# Antibody Fv design against a Chloroflexota response regulator

The target was a response regulator transcription factor from Chloroflexota, possibly a single domain of it: MPATILIVEDHDVVRKSLREWLGAVFPSFDLVEAATGEEAVTLARERPLRAVVMDIGLPQMSGIEATRRIKQAAPATEVVILTIHEGAAYRADATAAGASAYVPKRKMRALLVPTLTALLRTQEESCAAA

The starting Fv, with its heavy chain (HC) and light chain (LC) each numbered sequentially: VH: EVQLVESGGGLIQPGGSLRLSCVVSGFDVELDIMSWIRQAPGKGLEWVSVIWMDDKIYYADSVKGRFTISRDSSQNTLYLQMNSLRAEDTAVYYCARDDNGFNAWGQGTLVTVSS VL: DIQMTQSPSPLSASVGDRVTITCQASQDIGDDLNWYQQKPGKAPKLLIHDANKLQAGVPSRFSGSGSGTDFTFTISSLQPEDIATYYCQQYDGSSATFGGGTKVEIK

Predicted complex (target, then binder):
């Protein structure tokens, strides 16, 4: 069964474009989408997620809070924050919530794929060693 | 190949309106961060406005309430609607893609606001 | 609202000279500072992003350094084609601010 990457973004066009892009780069993964933090948390509880690409600025529940809840329910899930917010307070809050990485959207083209690749490889190595 | 082509500049009287266009090719305007940046004759660069891929929009204080940035994904075009123009708006207007720095620019279009 | 102070302006130097341009931010901006070259009648060209990282294809004689509030741009050996105005630029959340520019001329 292919492992799952969840993309969480409230803007329909951006979310679908991210899915298409990441699907082309990671063709062996099942790509799923959520438009809200609540939906993301529900999906993380219902099925194993290998990684989550999480926007902070979601309706109602923030991506920081969604990250916290996902890491509580599924500590092995890697969460990469992808957001327009670049302030140190946001980064600190994301780290405290258990985010595995923080990618500003301004740097998305340079950083997102290498960040995901490193996280996906590292967990595979840990599993193999065990 | 990435290209940006501005148009719509010209001579206009104070209080008038113009709409600038920036036609892009080689990338999808809706998936990138796009800005307008202007340069008055003999002066430095001044950032004017930005539209983010999630449609969040911001303006410099000097143009807020008078200028409107927008885009049309179907035509791969960025716009700047300029209303209530003033002499100090006289500048070459550039559109630019922000991809960890403004790494693609158009040639610029001149707007002259004069009586 | 972050102010950028750029010096010197203007600057005259001879071919082969080491040229140094500084940029000061009014607040700590980390390493979020970019450098641009603009030749007369042309659009600006991004040379350096994130304070010290060269864009692809930019000659290695260009370099940047600094963090926080004080940043330096250096041309190690000035060439005739480097005659231009150089700008620093920072981000403040979703906005941007440019320095006043440094016009580099040959003596």

All structures and binding outcomes here were computed predictions, with no experiment behind them.

## HC CDR1 beside target V13 and R109

The predicted verdict on the HC E30L variant was an equivalent binder, and the starting design stayed. Glutamate lay against V13 in a target helix, and leucine did the same. A hydrophobic side chain might seem a better partner for valine, but the carbon stem of glutamate apparently served as well.

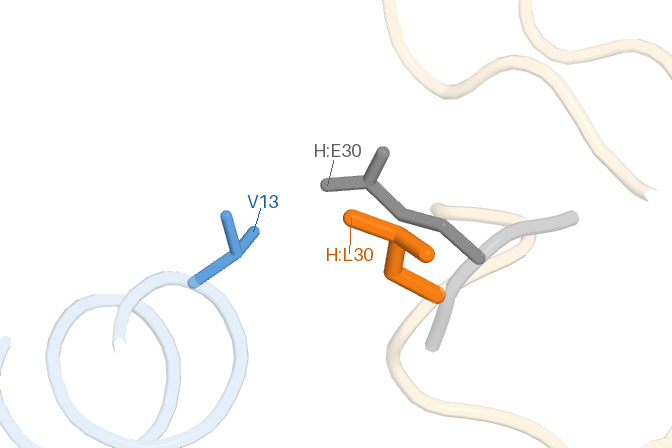
HC E30L beside target V13, with the old side chain gray, the new one orange and target residues blue. Each close-up shows one of several predicted models, with close polar atoms joined by dashes; the text counts only contacts that most of the models share.

The HC D32E variant looked neither better nor worse than the starting design in the prediction, and it was not kept. Both acids formed a salt bridge with target R109, whose long, flexible side chain could presumably accommodate the extra methylene.

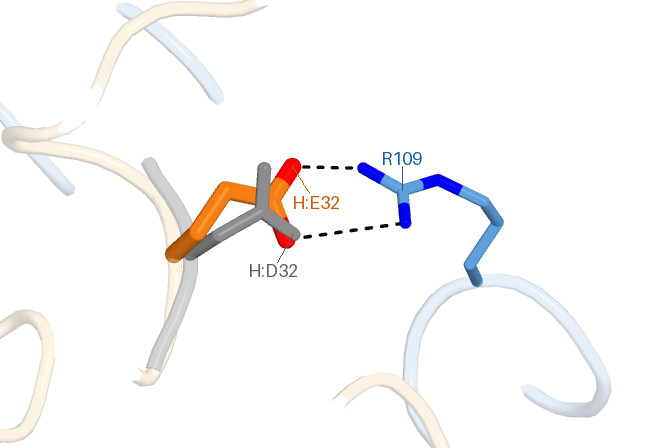
HC D32E with target R109.

## The residues around target R106

The LC Y91I mutation boosted predicted affinity and was carried forward. This CDR3 position rested against R106, in a target loop, with either side chain, while HC M53 lost its contact with target K105. Isoleucine can suit the aliphatic stem of an arginine, but the contacts did not explain its advantage over tyrosine.

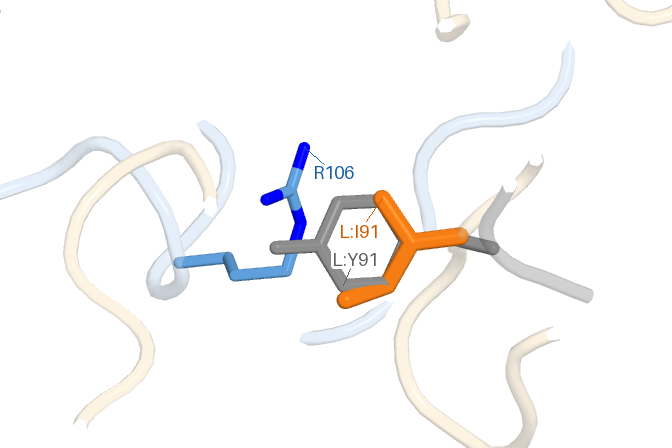
LC Y91I with target R106.

For the HC D98Y variant, the predicted verdict was a severely impaired binder, and it was dropped. The CDR3 aspartate had both touched target R106 and formed a salt bridge with it. With tyrosine, the complex could not be modelled reliably, so no new contacts could be read. Losing the charge and adding a ring beside the arginine were both plausible causes.

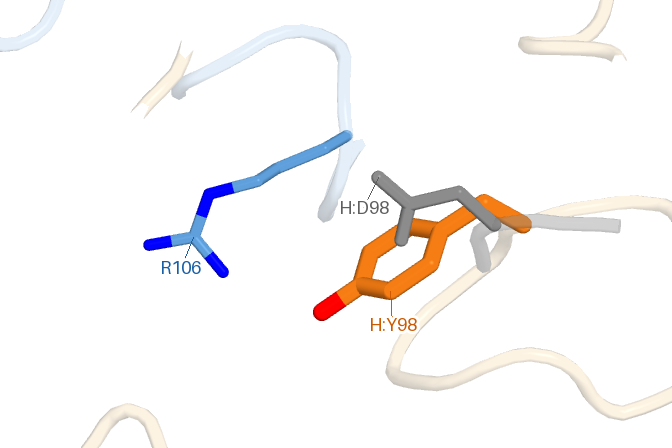
HC D98Y and target R106.

The HC W52Y variant looked like a far better binder in the model and became the best design so far. In CDR2, tryptophan had touched target I84, K105 and R106, whereas tyrosine retained only I84. The smaller ring may have kept the useful hydrophobic contact while leaving the two basic side chains more room. Touching more of the target had evidently not meant fitting it better.

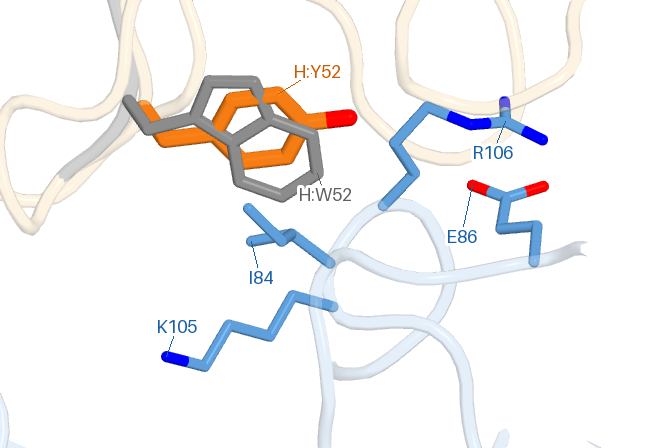
HC W52Y with target I84, E86, K105 and R106.

## LC CDR1 and CDR3

Together, the LC D32Q/I91K/D92H mutations sharply compromised predicted affinity and were discarded. LC D32 had formed a salt bridge with target K107, although it also sat near the like charge of target E86. LC I91 had leaned on target R106, and LC D92 had only grazed E86. The variant gave no trustworthy binding arrangement. Removing two acids and adding a lysine opposite a basic loop was probably unfavorable, but no single mutation could be blamed.

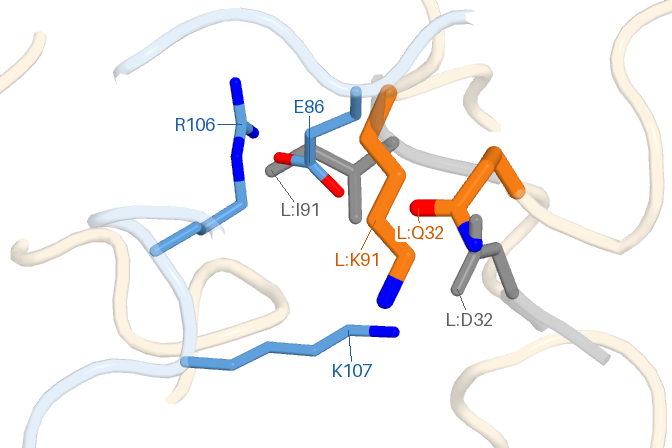
LC I91K and D32Q, two of the variant's mutations, with target E86, R106 and K107.

The prediction for the LC A96P variant was a greatly impaired binder, and it was set aside. Neither alanine nor proline made a lasting contact with the target, and the only change was a new hydrogen bond from HC Y52 to target R106, which did not explain the drop. Proline restricts the backbone, so it may have altered how CDR3 sat in this particular LC.

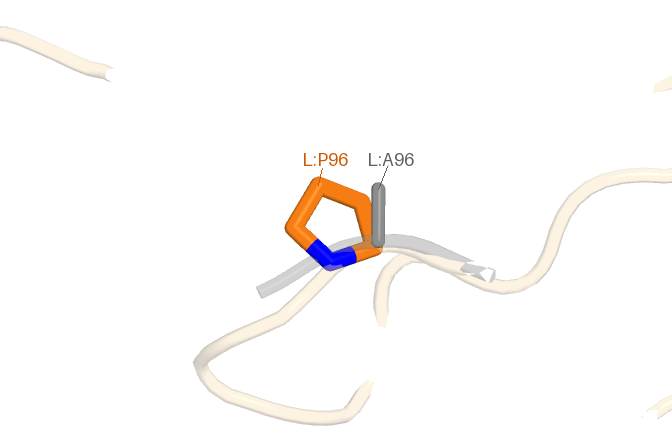
LC A96P, with no target residue close enough to be drawn.

## The CDR3 loops along target R106 to R109

The HC E30L/D98W/D99Y variant was modelled as a far worse binder than the best design so far and was not kept. HC L30 still met target V13, and HC Y99 lay against target R109 as the aspartate had. HC D98 had by then been touching target R106 without a salt bridge; tryptophan kept that contact and added a hydrogen bond to the R106 backbone.

The surroundings changed more. HC N100 lost its backbone-to-backbone hydrogen bond with R106 and its contact with target K107. The LC D50 salt bridge to K107 also disappeared, while new ones joined LC D31 to K107 and LC D32 to R106. Since E30L alone had been neutral, suspicion fell on the two aromatics, which may have displaced HC CDR3, though their effects could not be separated.

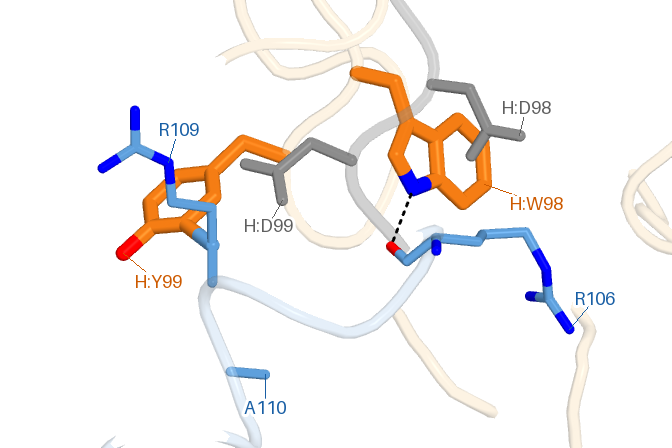
HC D98W and D99Y, two of the variant's mutations, with target R106, R109 and A110.

The LC I91W mutation left predicted affinity about the same, so isoleucine stayed. Tryptophan also rested on target R106. Nearby, HC N100 gained a hydrogen bond to target K107 and LC D32 a salt bridge to R106, without net benefit. Because such a large ring was tolerated, the earlier gain from replacing tyrosine could not simply be put down to smaller size.

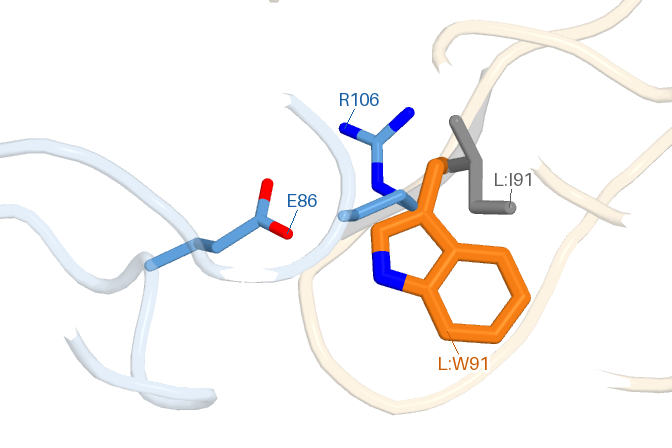
LC I91W with target E86 and R106.

The predicted verdict on HC G101S was an impaired binder, and glycine was retained. Both residues only brushed target R106, and the neighboring HC N100 gained a hydrogen bond from its backbone to that arginine. The contacts offered no reason for the loss. Glycine may have allowed a CDR3 backbone shape that serine adopted less readily.

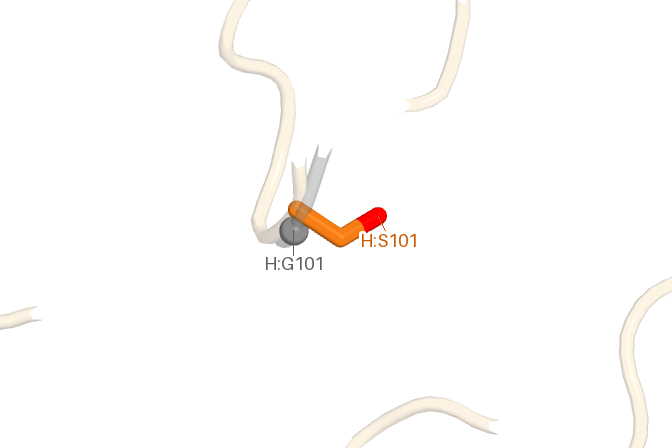
HC G101S, with no target residue near enough to be shown.

## The LC and target E86 to A88

The LC I29D/D31G/A96P variant looked like a better binder in the prediction, and all three mutations were carried forward. LC I29 had made no consistent contact, but aspartate there lay against target G87 and hydrogen-bonded to the backbone of target A88 through both its own backbone and its side chain. A88 lies at the start of a helix, where exposed backbone amides commonly welcome an aspartate.

LC positions 31 and 96 stayed away from the target before and after. Elsewhere, LC I91 gained a contact with target E86, LC G93 formed a backbone-to-backbone hydrogen bond with it, and LC D32 no longer sat near its charge. HC D55 also gained a hydrogen bond to target H11. The LC appeared to have settled differently, but no one mutation could be credited. A96P had been very harmful alone, so either its effect depended on its companions or they outweighed it.

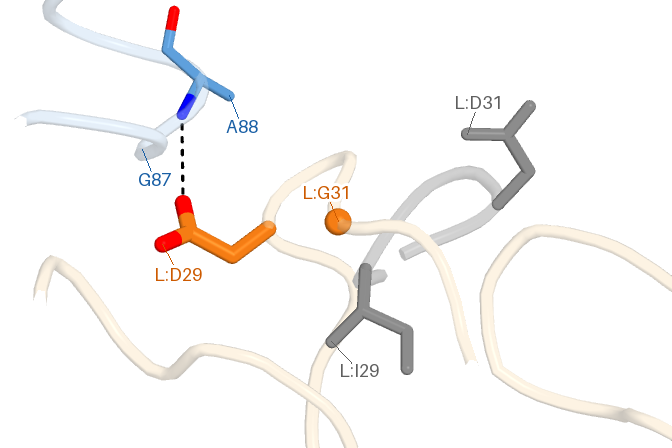
LC I29D and D31G with target G87 and A88, the old binder laid onto the new pose.

## HC polar contacts with target R109 and K105

The HC D32S mutation spared predicted affinity and was not adopted. Serine gave up the salt bridge to target R109 and made no persistent contact in its place, and the HC L31 backbone lost its hydrogen bond to the same arginine. These interactions apparently contributed little on balance, perhaps because water competed for them.

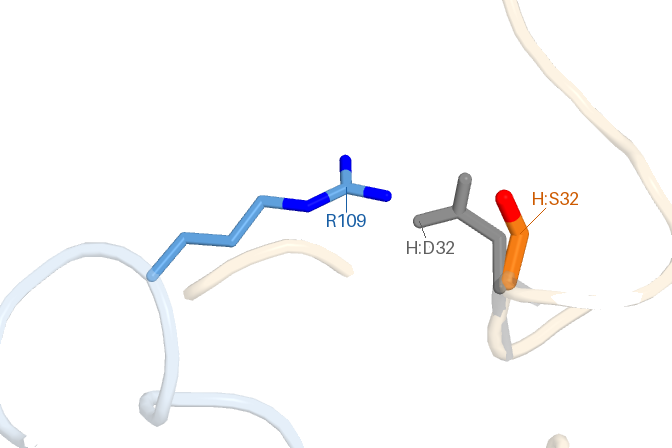
HC D32S and target R109.

HC D54E gave a binder predicted to be equivalent, and the aspartate stayed. Both acids touched target H11 and formed a salt bridge with target K105. Glutamate also lay against K105 and escaped the like charge of target E9, though not that of target D55. HC I33 gained a contact with K105 and HC D98 a salt bridge with target R106, while the HC D55 hydrogen bond to H11 and the HC D99 salt bridge to target R109 were lost. The gains and losses seemed to cancel.

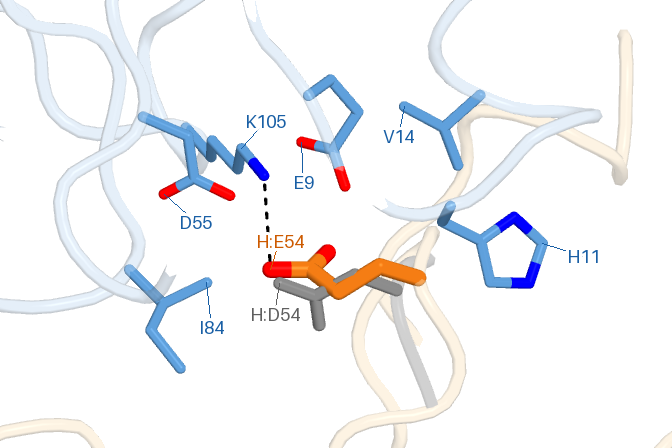
HC D54E with target E9, H11, V14, D55, I84 and K105.

The HC D32N variant looked no better or worse in the model than the best design so far, which remained unchanged. Asparagine replaced the salt bridge to target R109 with a hydrogen bond. Alongside the glutamate and serine results, this suggested that the position did not need a charge.

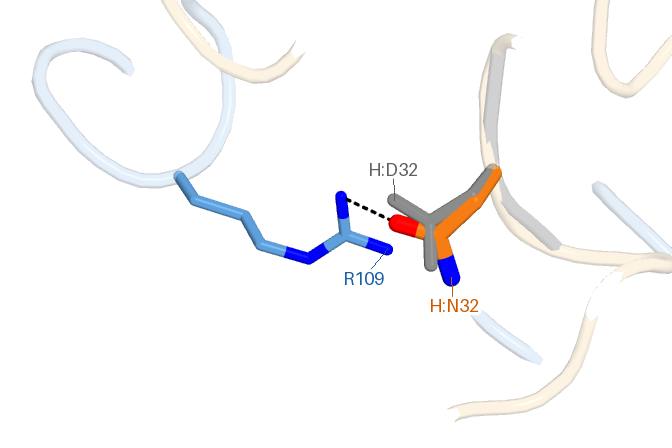
HC D32N with target R109.

## What the predictions favored

The best design overall carried HC W52Y and LC I29D/D31G/Y91I/A96P. It had a confidently modelled interface and was predicted to bind far better than the starting Fv.

Its sequence was: VH: EVQLVESGGGLIQPGGSLRLSCVVSGFDVELDIMSWIRQAPGKGLEWVSVIYMDDKIYYADSVKGRFTISRDSSQNTLYLQMNSLRAEDTAVYYCARDDNGFNAWGQGTLVTVSS VL: DIQMTQSPSPLSASVGDRVTITCQASQDDGGDLNWYQQKPGKAPKLLIHDANKLQAGVPSRFSGSGSGTDFTFTISSLQPEDIATYYCQQIDGSSPTFGGGTKVEIK

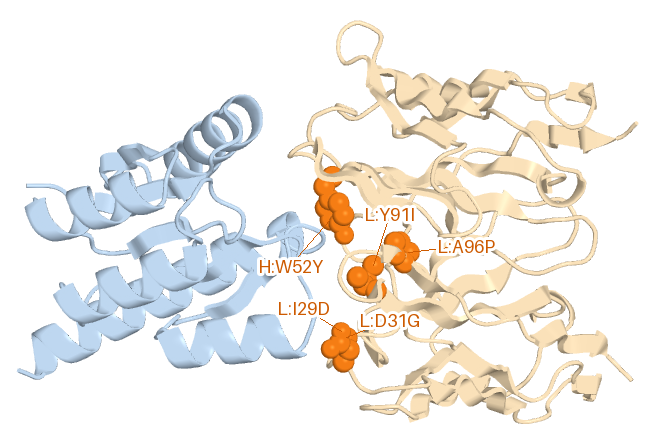
The whole final complex, with the target pale blue, the binder pale orange and the side chains that differ from the start as orange spheres.

The predictions favored a binder that gripped the target's basic K105 to R109 stretch with acidic and polar residues. HC D54 paired with K105, LC D32 and D50 with K107, and HC D99 with R109. R106 was flanked by HC I33, HC D98 and LC I91, with its backbone bonded to HC N100. Isoleucine or tryptophan served at LC 91.

Target I84 suited tyrosine at HC 52 much better than tryptophan, with HC K56 and Y58 alongside. HC M53 supplied further hydrophobic contact with target V14 and M108. From target I84 to A88, the favored arrangement used hydrogen bonds to the target backbone from LC S94, G93 and D29, the last introduced only as part of a triple mutation.

HC 30 and 32 tolerated every substitution tried alone, and HC 54 accepted either acid. The predictions argued against aromatics at HC 98, serine in place of HC G101, LC A96P on its own, and combinations that stripped acids from the loops facing target R106 and K107.